The target was the HTH marR-type domain-containing protein from Sphingomonas.

Target sequence: MTDEKRQAQDDRDRVIGVRNLIIEVFAANGNLIETGNRLTQPLGITSALWQVLGALGFAEEPLSVPQIARRMGLTRQSVQRNVDLLVERGLVTREPNPRHRRSALMSLTADGRKTLERVDNRHHPLSARIAAAIGDERVADALHVLRQLNAILEETSASADE

Starting nanobody, numbered sequentially along its chain: QVQLVETGGGLVQAGGSLRLSCAASGSTYILNTMGWFRQAPGKEREFVATINLRSGRTYYADSVKGRFTISRDNGKNMVYLQMHSLKPEDTAIYYCAAAQYNARDREEWYSYWGQGTQVTVSS

This is the structural model for those sequences.
């Protein structure tokens, strides 16, 4: 086998490896959503609502609907529906956006923060089992890899819009 | 469960300096934010300073900006409040507080509180 043929096969194998990773990310996302829905059902909180609550809980500042959508990989339409429901339930509040009059800023109410804590507490035993099985270093490495993947994909989307 | 213990309070002359320390113990891996609040006699507890333990980003009450510095030592689960140019109005019980989320100045977001340490600034 020539060096050129070996290099071509290695390149093809690398592409297949990335494809398999992407397929596994899709499977993990589906499993996380289903598991989240099951764990939070007694609280009346879906995984979709939980994702909005979490985005606001960890944000450095109040967020608009587009900012929540971008952070969570959700459509703006889906986020808007979930925000409206959370506002109706008293878990999220709207504030004026001095930079964009048409786009309100969202933040958690006191009840919203308490609800997020209750939801997160239902996940703690599972998260502890996952950490024990995988190990802290592997979890940290996987997180780094996923952040790099997201950065590459965001850059590619910006280039395609040119 | 998380426990917070403050140290470093005491009596100091106006214009002087003091450093408060807060040690966190227990399930500290759940914490995102640590900060300081204070309460003078007869007044409501007020925000002083906070630090995000992941990003290191800090936030200060206007009354202490430029005089107080919050910092962290994540390896030892320690947060510090370095106070300079102290005034009699700074006299209060100083409380360390911690939260799972990015609480900033929102007192109701802090679920874990220390017992407090007295700071007294004399003329």
């Amino acid at each position: 086998m020539t060096d050129e043929k070996r290099q071509a096969q290695d390149d093809r194998d690398r592409v297949i490896g990335v494809r398999n990773l992407i397929i596994e990310v899709f499977a993990a996302n589906g499993n996380l959503i289903e598991t989240g829905n099951r764990l939070t059902q007694p609280l009346g909180i879906t995984s979709a609502l939980w994702q909005v609550l979490g985005a606001l809980g960890f944000a450095e500042e109040p967020l608009s609907v587009p900012q929540i959508a971008r952070r969570m990989g959700l459509t703006r339409q889906s986020v808007q529906r979930n925000v409206d429901l959370l506002v109706e339930r008293g878990l999220v509040t709207r504030e004026p956006n001095p930079r964009h009059r048409r786009s309100a800023l969202m933040s958690l109410t006191a009840d919203g923060r308490k609800t997020l804590e209750r939801v997160d507490n239902r996940h703690h035993p599972l998260s502890a089992r996952i950490a024990a099985a995988i190990g802290d270093e592997r979890v940290a490495d996987a997180l780094h890899v996923l952040r790099q993947l997201n950065a590459i994909l965001e850059e590619t989307s910006a280039s395609a819009d040119e | 469960q998380v426990q917070l213990v403050e140290t470093g309070g005491g009596l100091v002359q106006a214009g002087g300096s003091l450093r408060l320390s807060c040690a966190a113990s227990g399930s500290t891996y759940i914490l995102n934010t640590m900060g300081w609040f204070r309460q003078a006699p007869g007044k409501e507890r007020e925000f002083v300073a906070t630090i995000n333990l992941r990003s290191g980003r800090t936030y200060y009450a206007d009354s202490v900006k430029g005089r107080f510095t919050i910092s962290r030592d994540n390896g030892k689960n320690m947060v510090y409040l370095q106070m300079h140019s102290l005034k009699p109005e700074d006299t209060a019980i100083y409380y360390c507080a911690a939260a799972q989320y990015n609480a900033r100045d929102r007192e109701e977001w802090y679920s874990y509180w220390g017992q407090g340490t007295q700071v007294t600034v004399s003329s």

Every structure and every effect on binding described here was predicted computationally rather than measured.

The first round made the replacement S55→D in CDR2 of the binder. The serine had no assignable partners, because the starting design could not be placed reliably on the target. The variant ranked lower and was set aside. Its placement was also uncertain, so no contact explained the result.

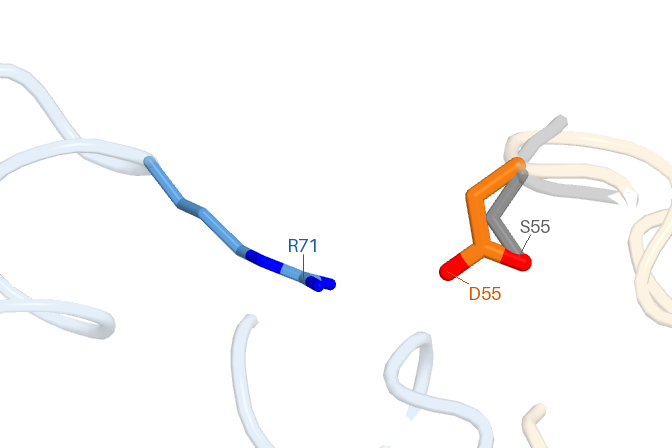
S55→D near target R71, with the old binder superposed on the new pose, the old side chain in gray, the new in orange and the target in blue. The close-ups each come from a single predicted structure, whose polar contacts are dashed; the description keeps to bonds found in a majority of the models.

The second round gave the same serine the opposite charge, S55→R. This was computed to be favorable, and the variant became the working design. The binder now adopted a defined pose in which R55 lay against target E60 and formed a salt bridge with target E154. Attraction to these acidic residues probably outweighed repulsion from the target's nearby R71.

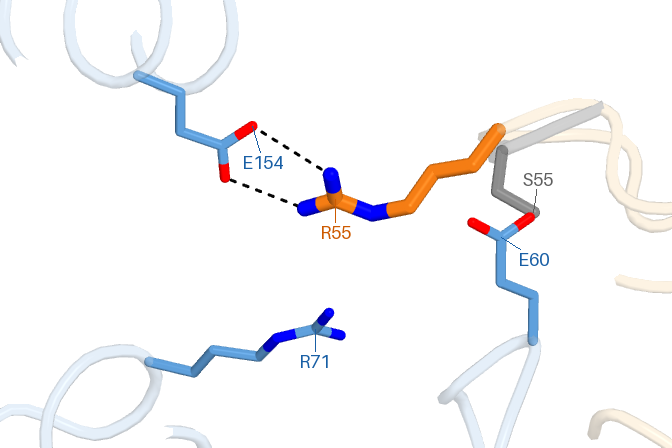
S55→R among target E60, R71 and E154, with the old binder superposed on the new pose.

In the third round, R55→E reversed the charge that faced target E60 and E154. The replacement was expected to reduce affinity, and arginine was retained. E55 formed a salt bridge with target R71 but gave up the earlier partners. Together with the aspartate result, this suggested that a negative charge was poorly suited to a position so near target carboxylates.

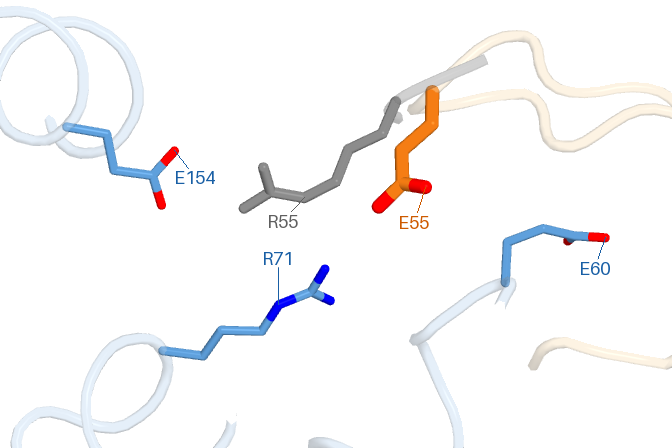
R55→E with target E60, R71 and E154.

The fourth round combined Y29→F in CDR1 with N52→P and R57→H in CDR2. Y29 had rested on target A140 and L143, and N52 on target E60, while R57 had made a backbone hydrogen bond to E60 and a salt bridge with target E61. The variant ranked far lower and could no longer be placed with confidence. Proline may have distorted the loop, and the mostly neutral histidine may have forfeited the salt bridge, but the effects could not be separated.

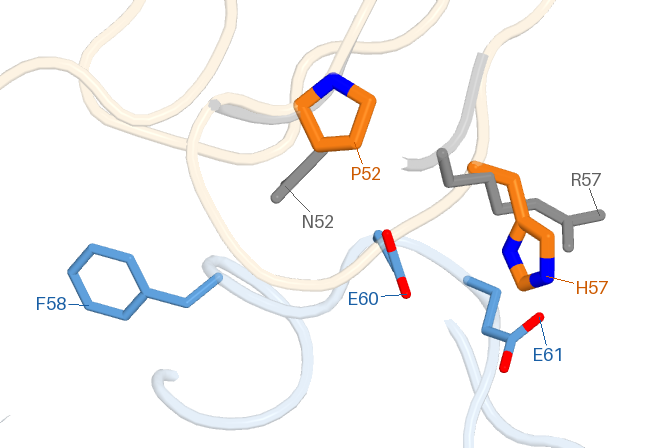
R57→H and N52→P near target F58, E60 and E61, with the variant superposed on the earlier pose.

The fifth round tested R104→K at a CDR3 position that had no persistent partner on the target. The ranking was essentially unchanged, and arginine stayed. Lysine likewise found no lasting contact, consistent with a charge-preserving exchange at a position that contributed little in this pose.

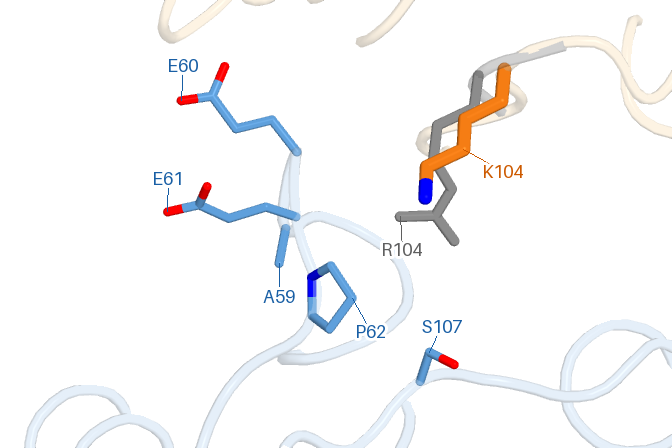
R104→K with target A59, E60, E61, P62 and S107.

In the sixth round, Y29→K replaced the CDR1 ring that lay against target A140 and L143. This was computed to be strongly unfavorable, and no dependable pose remained. Those target side chains are nonpolar, so lysine probably sacrificed the broad packing surface of the ring while introducing a charge they could not stabilize.

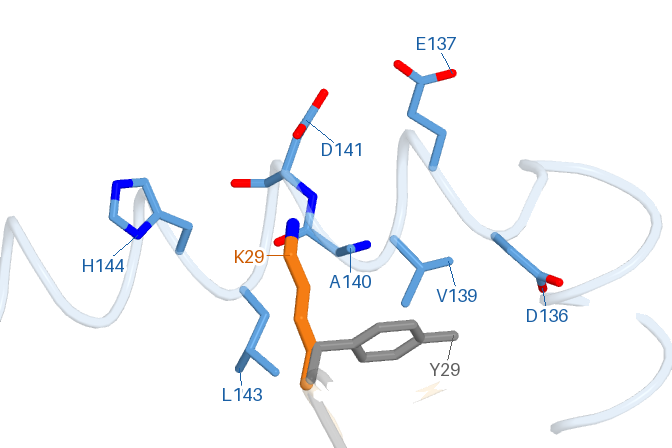
Y29→K near target D136, V139, A140 and L143, with the variant superposed on the earlier pose.

The seventh round introduced R54→E in CDR2, where the arginine had been in contact with target R147. The variant ranked higher and became the working design, now carrying E54 and R55. E54 had no stable target partner, but in CDR1, S27 and Y29 gained hydrogen bonds to target D136, against which Y29 also packed. The benefit plausibly came from relieving repulsion between the arginines, allowing CDR1 to settle against the target.

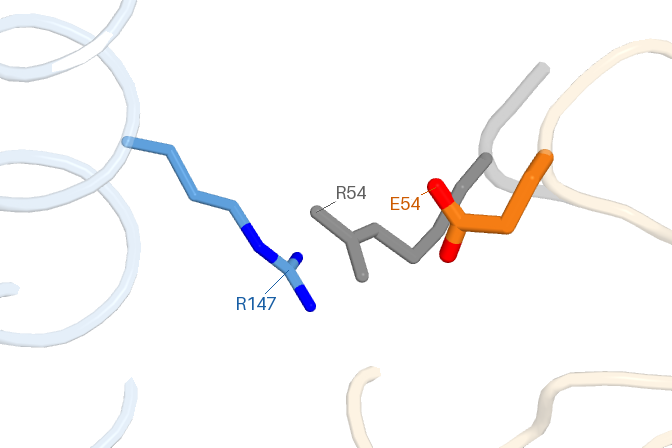
R54→E beside target R147.

The eighth round made Y101→T in CDR3. The tyrosine had nestled among target G57, F58, R113, L116 and D120 and formed a hydrogen bond with D120. A large reduction in affinity was expected, and the binder's position became uncertain. Although threonine retains a hydroxyl, it was probably too short to fill this site between helices or to reach the aspartate.

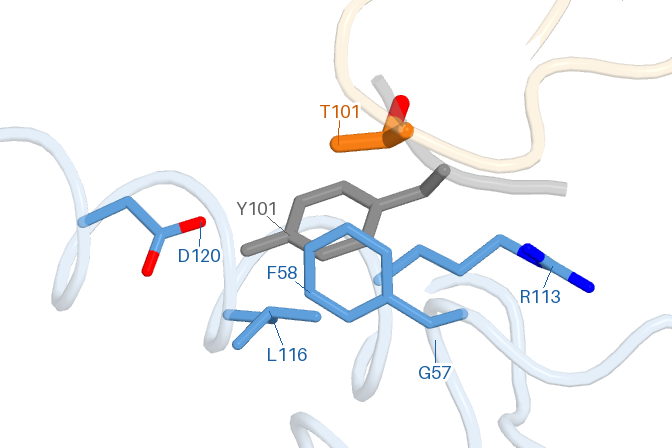
Y101→T among target G57, F58, R113, L116 and D120.

In the ninth round, Y59→N altered a CDR2 residue that had been hydrogen-bonded to the backbone of target E60. The replacement was computed to be roughly neutral and was not adopted. Asparagine made no consistent contact, which suggested that this hydrogen bond was dispensable in the current pose.

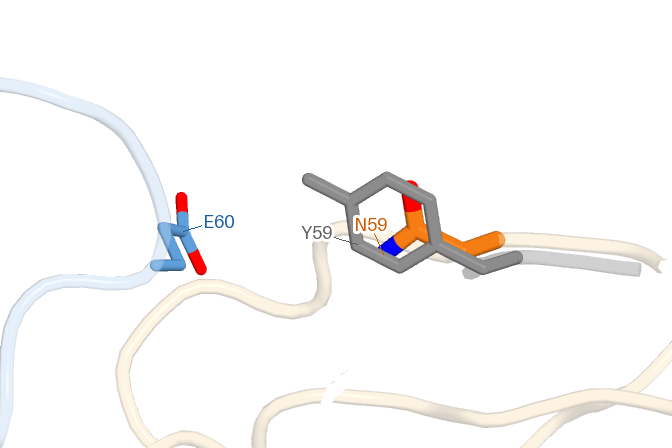
Y59→N beside target E60.

The tenth round examined Y29→V, with the tyrosine by now hydrogen-bonded to target D136 and lying across D136, V139, A140 and L143. The variant ranked far below the working design. Valine held no steady contact, and the pose moved. Binder Y101 gained packing against target E117, but the hydrogen bonds from binder S27, N32 and R57 to target D136, F58 and E60, respectively, disappeared. Nonpolar character alone was apparently insufficient without the reach of tyrosine.

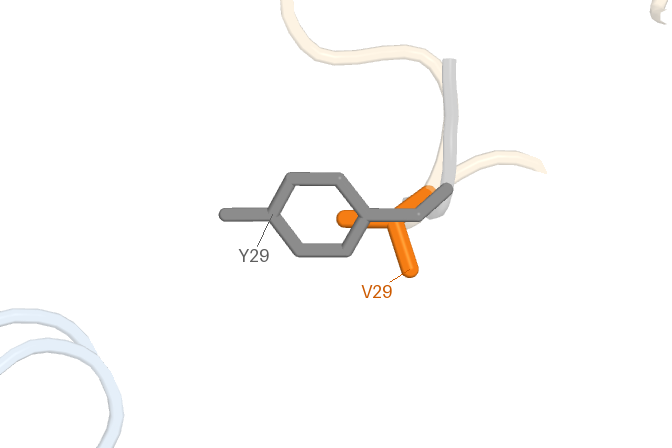
Y29→V, with the old binder superposed on the new pose and no target residue near enough to be drawn.

The eleventh round applied Y101→Q to the CDR3 tyrosine that bonded to target D120 and lay among G57, F58, R113 and L116. The computed effect was strongly unfavorable, leaving no reliable placement. Glutamine is longer than threonine and can also form hydrogen bonds, so the two results pointed to a need for the bulky, flat ring.

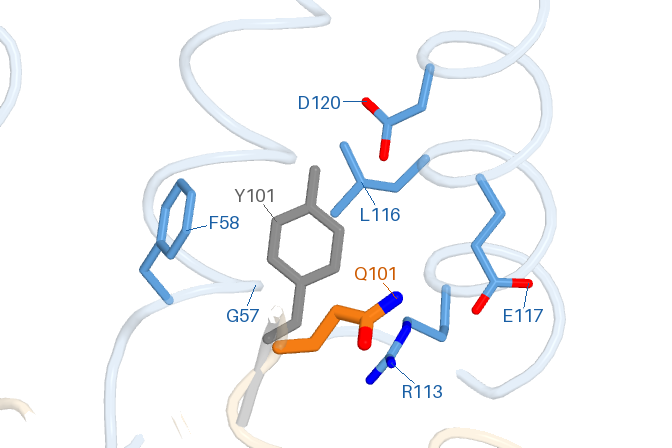
Y101→Q among target G57, F58, R113, L116, E117 and D120, with the variant superposed on the earlier pose.

The twelfth round joined Y59→N to Q100→R and N102→G in CDR3. Y59 had bonded to the backbone of target E60, and Q100 had only grazed target F58 and D120. N102 had packed against target A59 and bonded to its backbone, while using its own backbone to bond with target G57 and R113. The combination was expected to reduce affinity sharply and yielded no trustworthy pose. Losing the side-chain bonds of Y59 and N102 together may have loosened the interface, although no single cause was isolated.

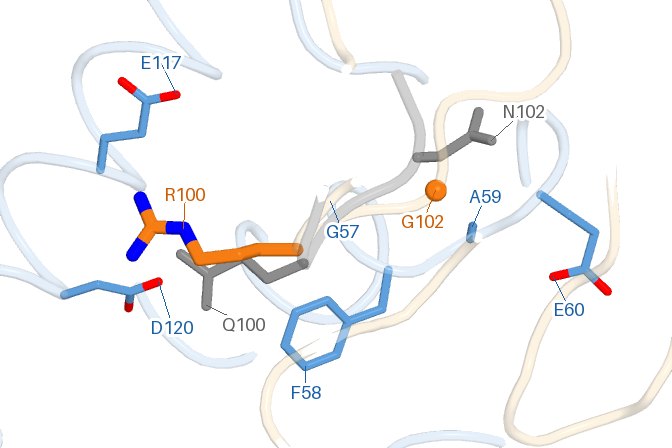
N102→G and Q100→R with target G57, F58, A59, E60, E117 and D120.

In the thirteenth round, N102→R alone replaced the asparagine that engaged target G57, A59 and R113. This design ranked lower. Its backbone bonds to G57 and R113 survived, while the side chain moved its packing and hydrogen bond from A59 to target E60. These similar contacts did not clearly explain the decline, though ordering a long, flexible side chain may have carried a cost.

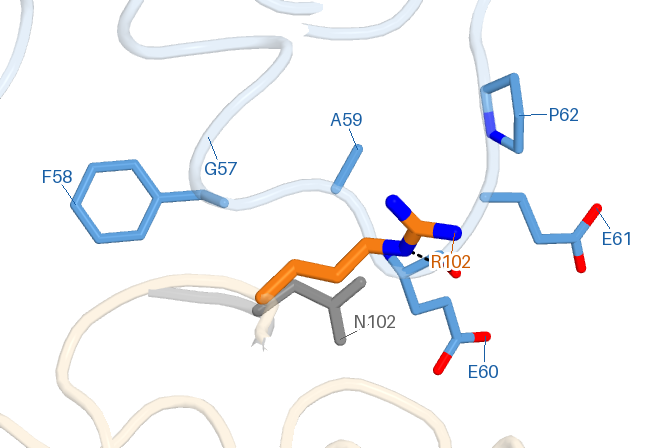
N102→R along the target stretch from G57 to P62.

The fourteenth round tested R57→W in CDR2, where arginine had packed against target E60, bonded to it through the binder backbone and paired with target E61. The replacement was computed to be highly unfavorable. Tryptophan kept only the packing on E60, and binder Y29 lost its hydrogen bond to target D136. Bulk seemed unable to substitute for positive charge beside this acidic loop.

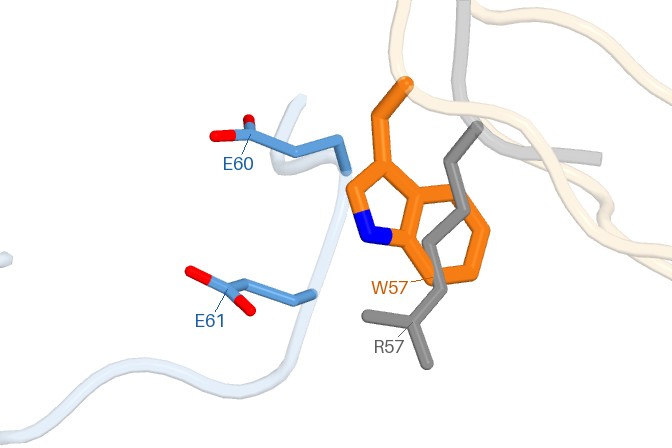
R57→W beside target E60 and E61.

The fifteenth round combined R55→S, Y59→N and N102→G. Binder R55 and Y59 had both contacted target E60, and N102 had engaged target G57, A59 and R113. The variant ranked below the working design. S55 had no regular partner, N59 only brushed E60, and G102 kept just the backbone bond to G57. In a shifted pose, binder R57 gained a salt bridge with E60, while S27 and Y29 released target D136. The gain apparently did not offset the losses.

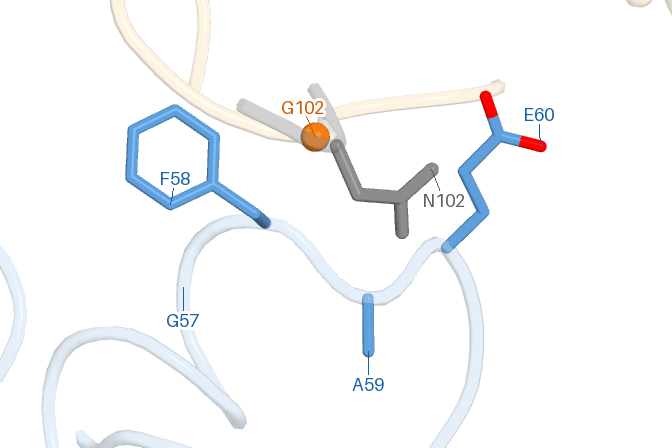
N102→G with target G57, F58, A59 and E60.

In the sixteenth round, N32→E changed a CDR1 asparagine that had been hydrogen-bonded to the backbone of target F58. It was expected to reduce affinity greatly, and the pose became indeterminate. Unlike an amide, a carboxylate cannot donate a hydrogen bond, and its charge may also have been repelled by the target's neighboring acidic loop.

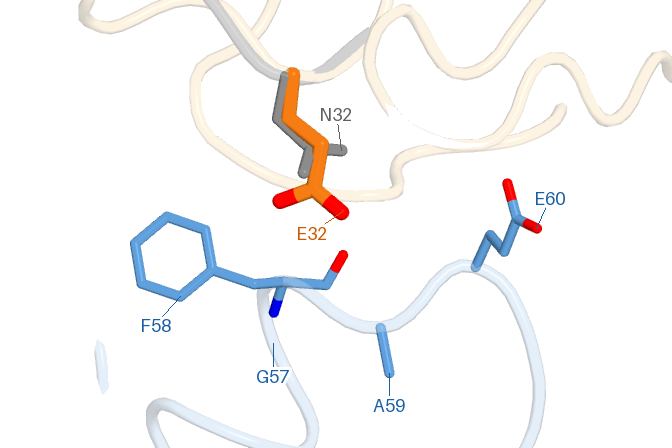
N32→E near target G57, F58, A59 and E60, with the variant superposed on the earlier pose.

The seventeenth round brought together Y29→F, N32→A and R55→M. On the target, Y29 had covered the patch from D136 to L143, N32 had bonded to F58, and R55 had touched E60. The design ranked much lower, with no credible placement. Removing the hydrogen-bonding groups of Y29 and N32 offered a plausible explanation, but the loss of charge at position 55 could also have contributed.

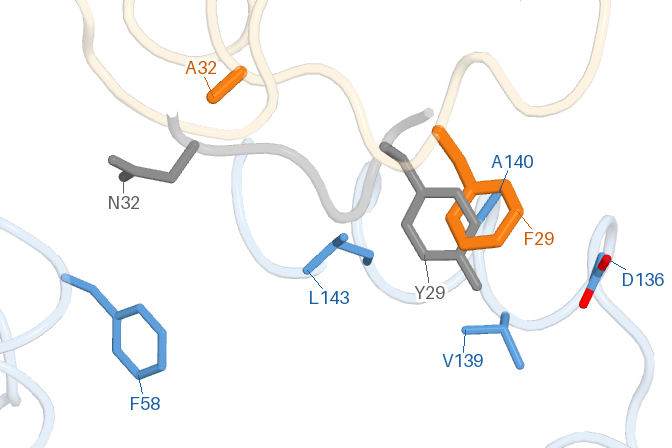
Y29→F and N32→A with target F58, D136, V139, A140 and L143.

The eighteenth round combined R55→S, Q100→R and N102→G. R55 had leaned on target E60, Q100 had lightly touched target F58 and D120, and N102 had bonded to target G57, A59 and R113. The combination was expected to enhance affinity and became the working design. R100 packed against target E117 and hydrogen-bonded to target N121, G102 preserved the backbone bond to G57, and S55 had no lasting contact.

The pose also shifted: binder S27 and Y29 left target D136, Y29 settled on target H124, and target E60 gained a hydrogen bond from binder N52 and a salt bridge from binder R57. The reach of arginine and the flexibility of glycine may have permitted this arrangement. Context evidently mattered, since the same pair had ranked far lower alongside R55 and N59 in the twelfth round.

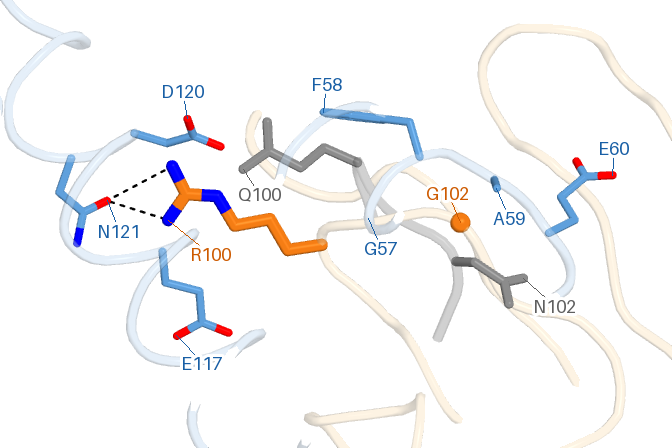
N102→G and Q100→R with target G57, F58, A59, E60, E117, D120 and N121.

This design was the best overall, ranking far higher than the start and having a confidently predicted interface. It carried R54→E, Q100→R and N102→G, with position 55 restored to serine.

Final sequence: QVQLVETGGGLVQAGGSLRLSCAASGSTYILNTMGWFRQAPGKEREFVATINLESGRTYYADSVKGRFTISRDNGKNMVYLQMHSLKPEDTAIYYCAAARYGARDREEWYSYWGQGTQVTVSS

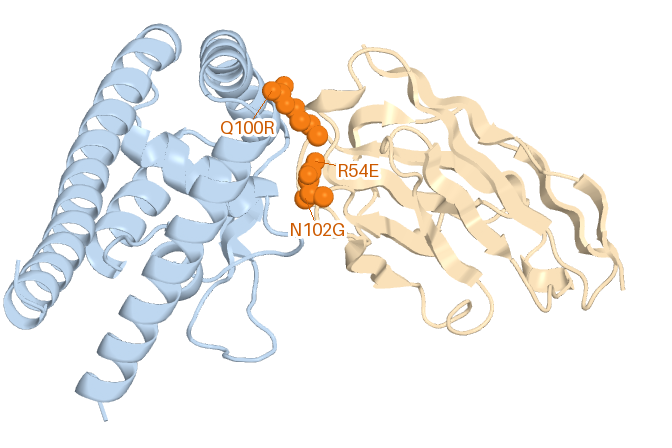
The whole final complex, with the target in pale blue, the binder in pale orange and the side chains that differ from the start as orange spheres.

Taken together, the predictions favored a binder that set an aromatic anchor between the target's helices and surrounded its acidic loop with basic and hydrogen-bonding side chains. Binder Y101 supplied the anchor, packing among target G57, F58, L116, E117 and D120 and bonding to D120. Beside it, a long R100 reached target E117 and N121 and a minimal G102 paired with the backbone of target G57, although these were favored only as part of a combination. Binder N52, R57 and Y59 converged on target E60. In the final pose, binder R104 and R106 formed salt bridges with target E61 and E95, respectively, and binder W109 covered target E61, P62 and R113. In CDR1, the predictions favored keeping tyrosine at 29 and a small neutral amide at 32, which ended against target H124 and F58, respectively.

The predictions disfavored nonaromatic replacements at binder positions 29 and 101, acidic side chains at 32 and 55, tryptophan at 57 and arginine at 102. Positive charge was not favored everywhere: at position 54, where arginine had faced target R147, glutamate ranked higher.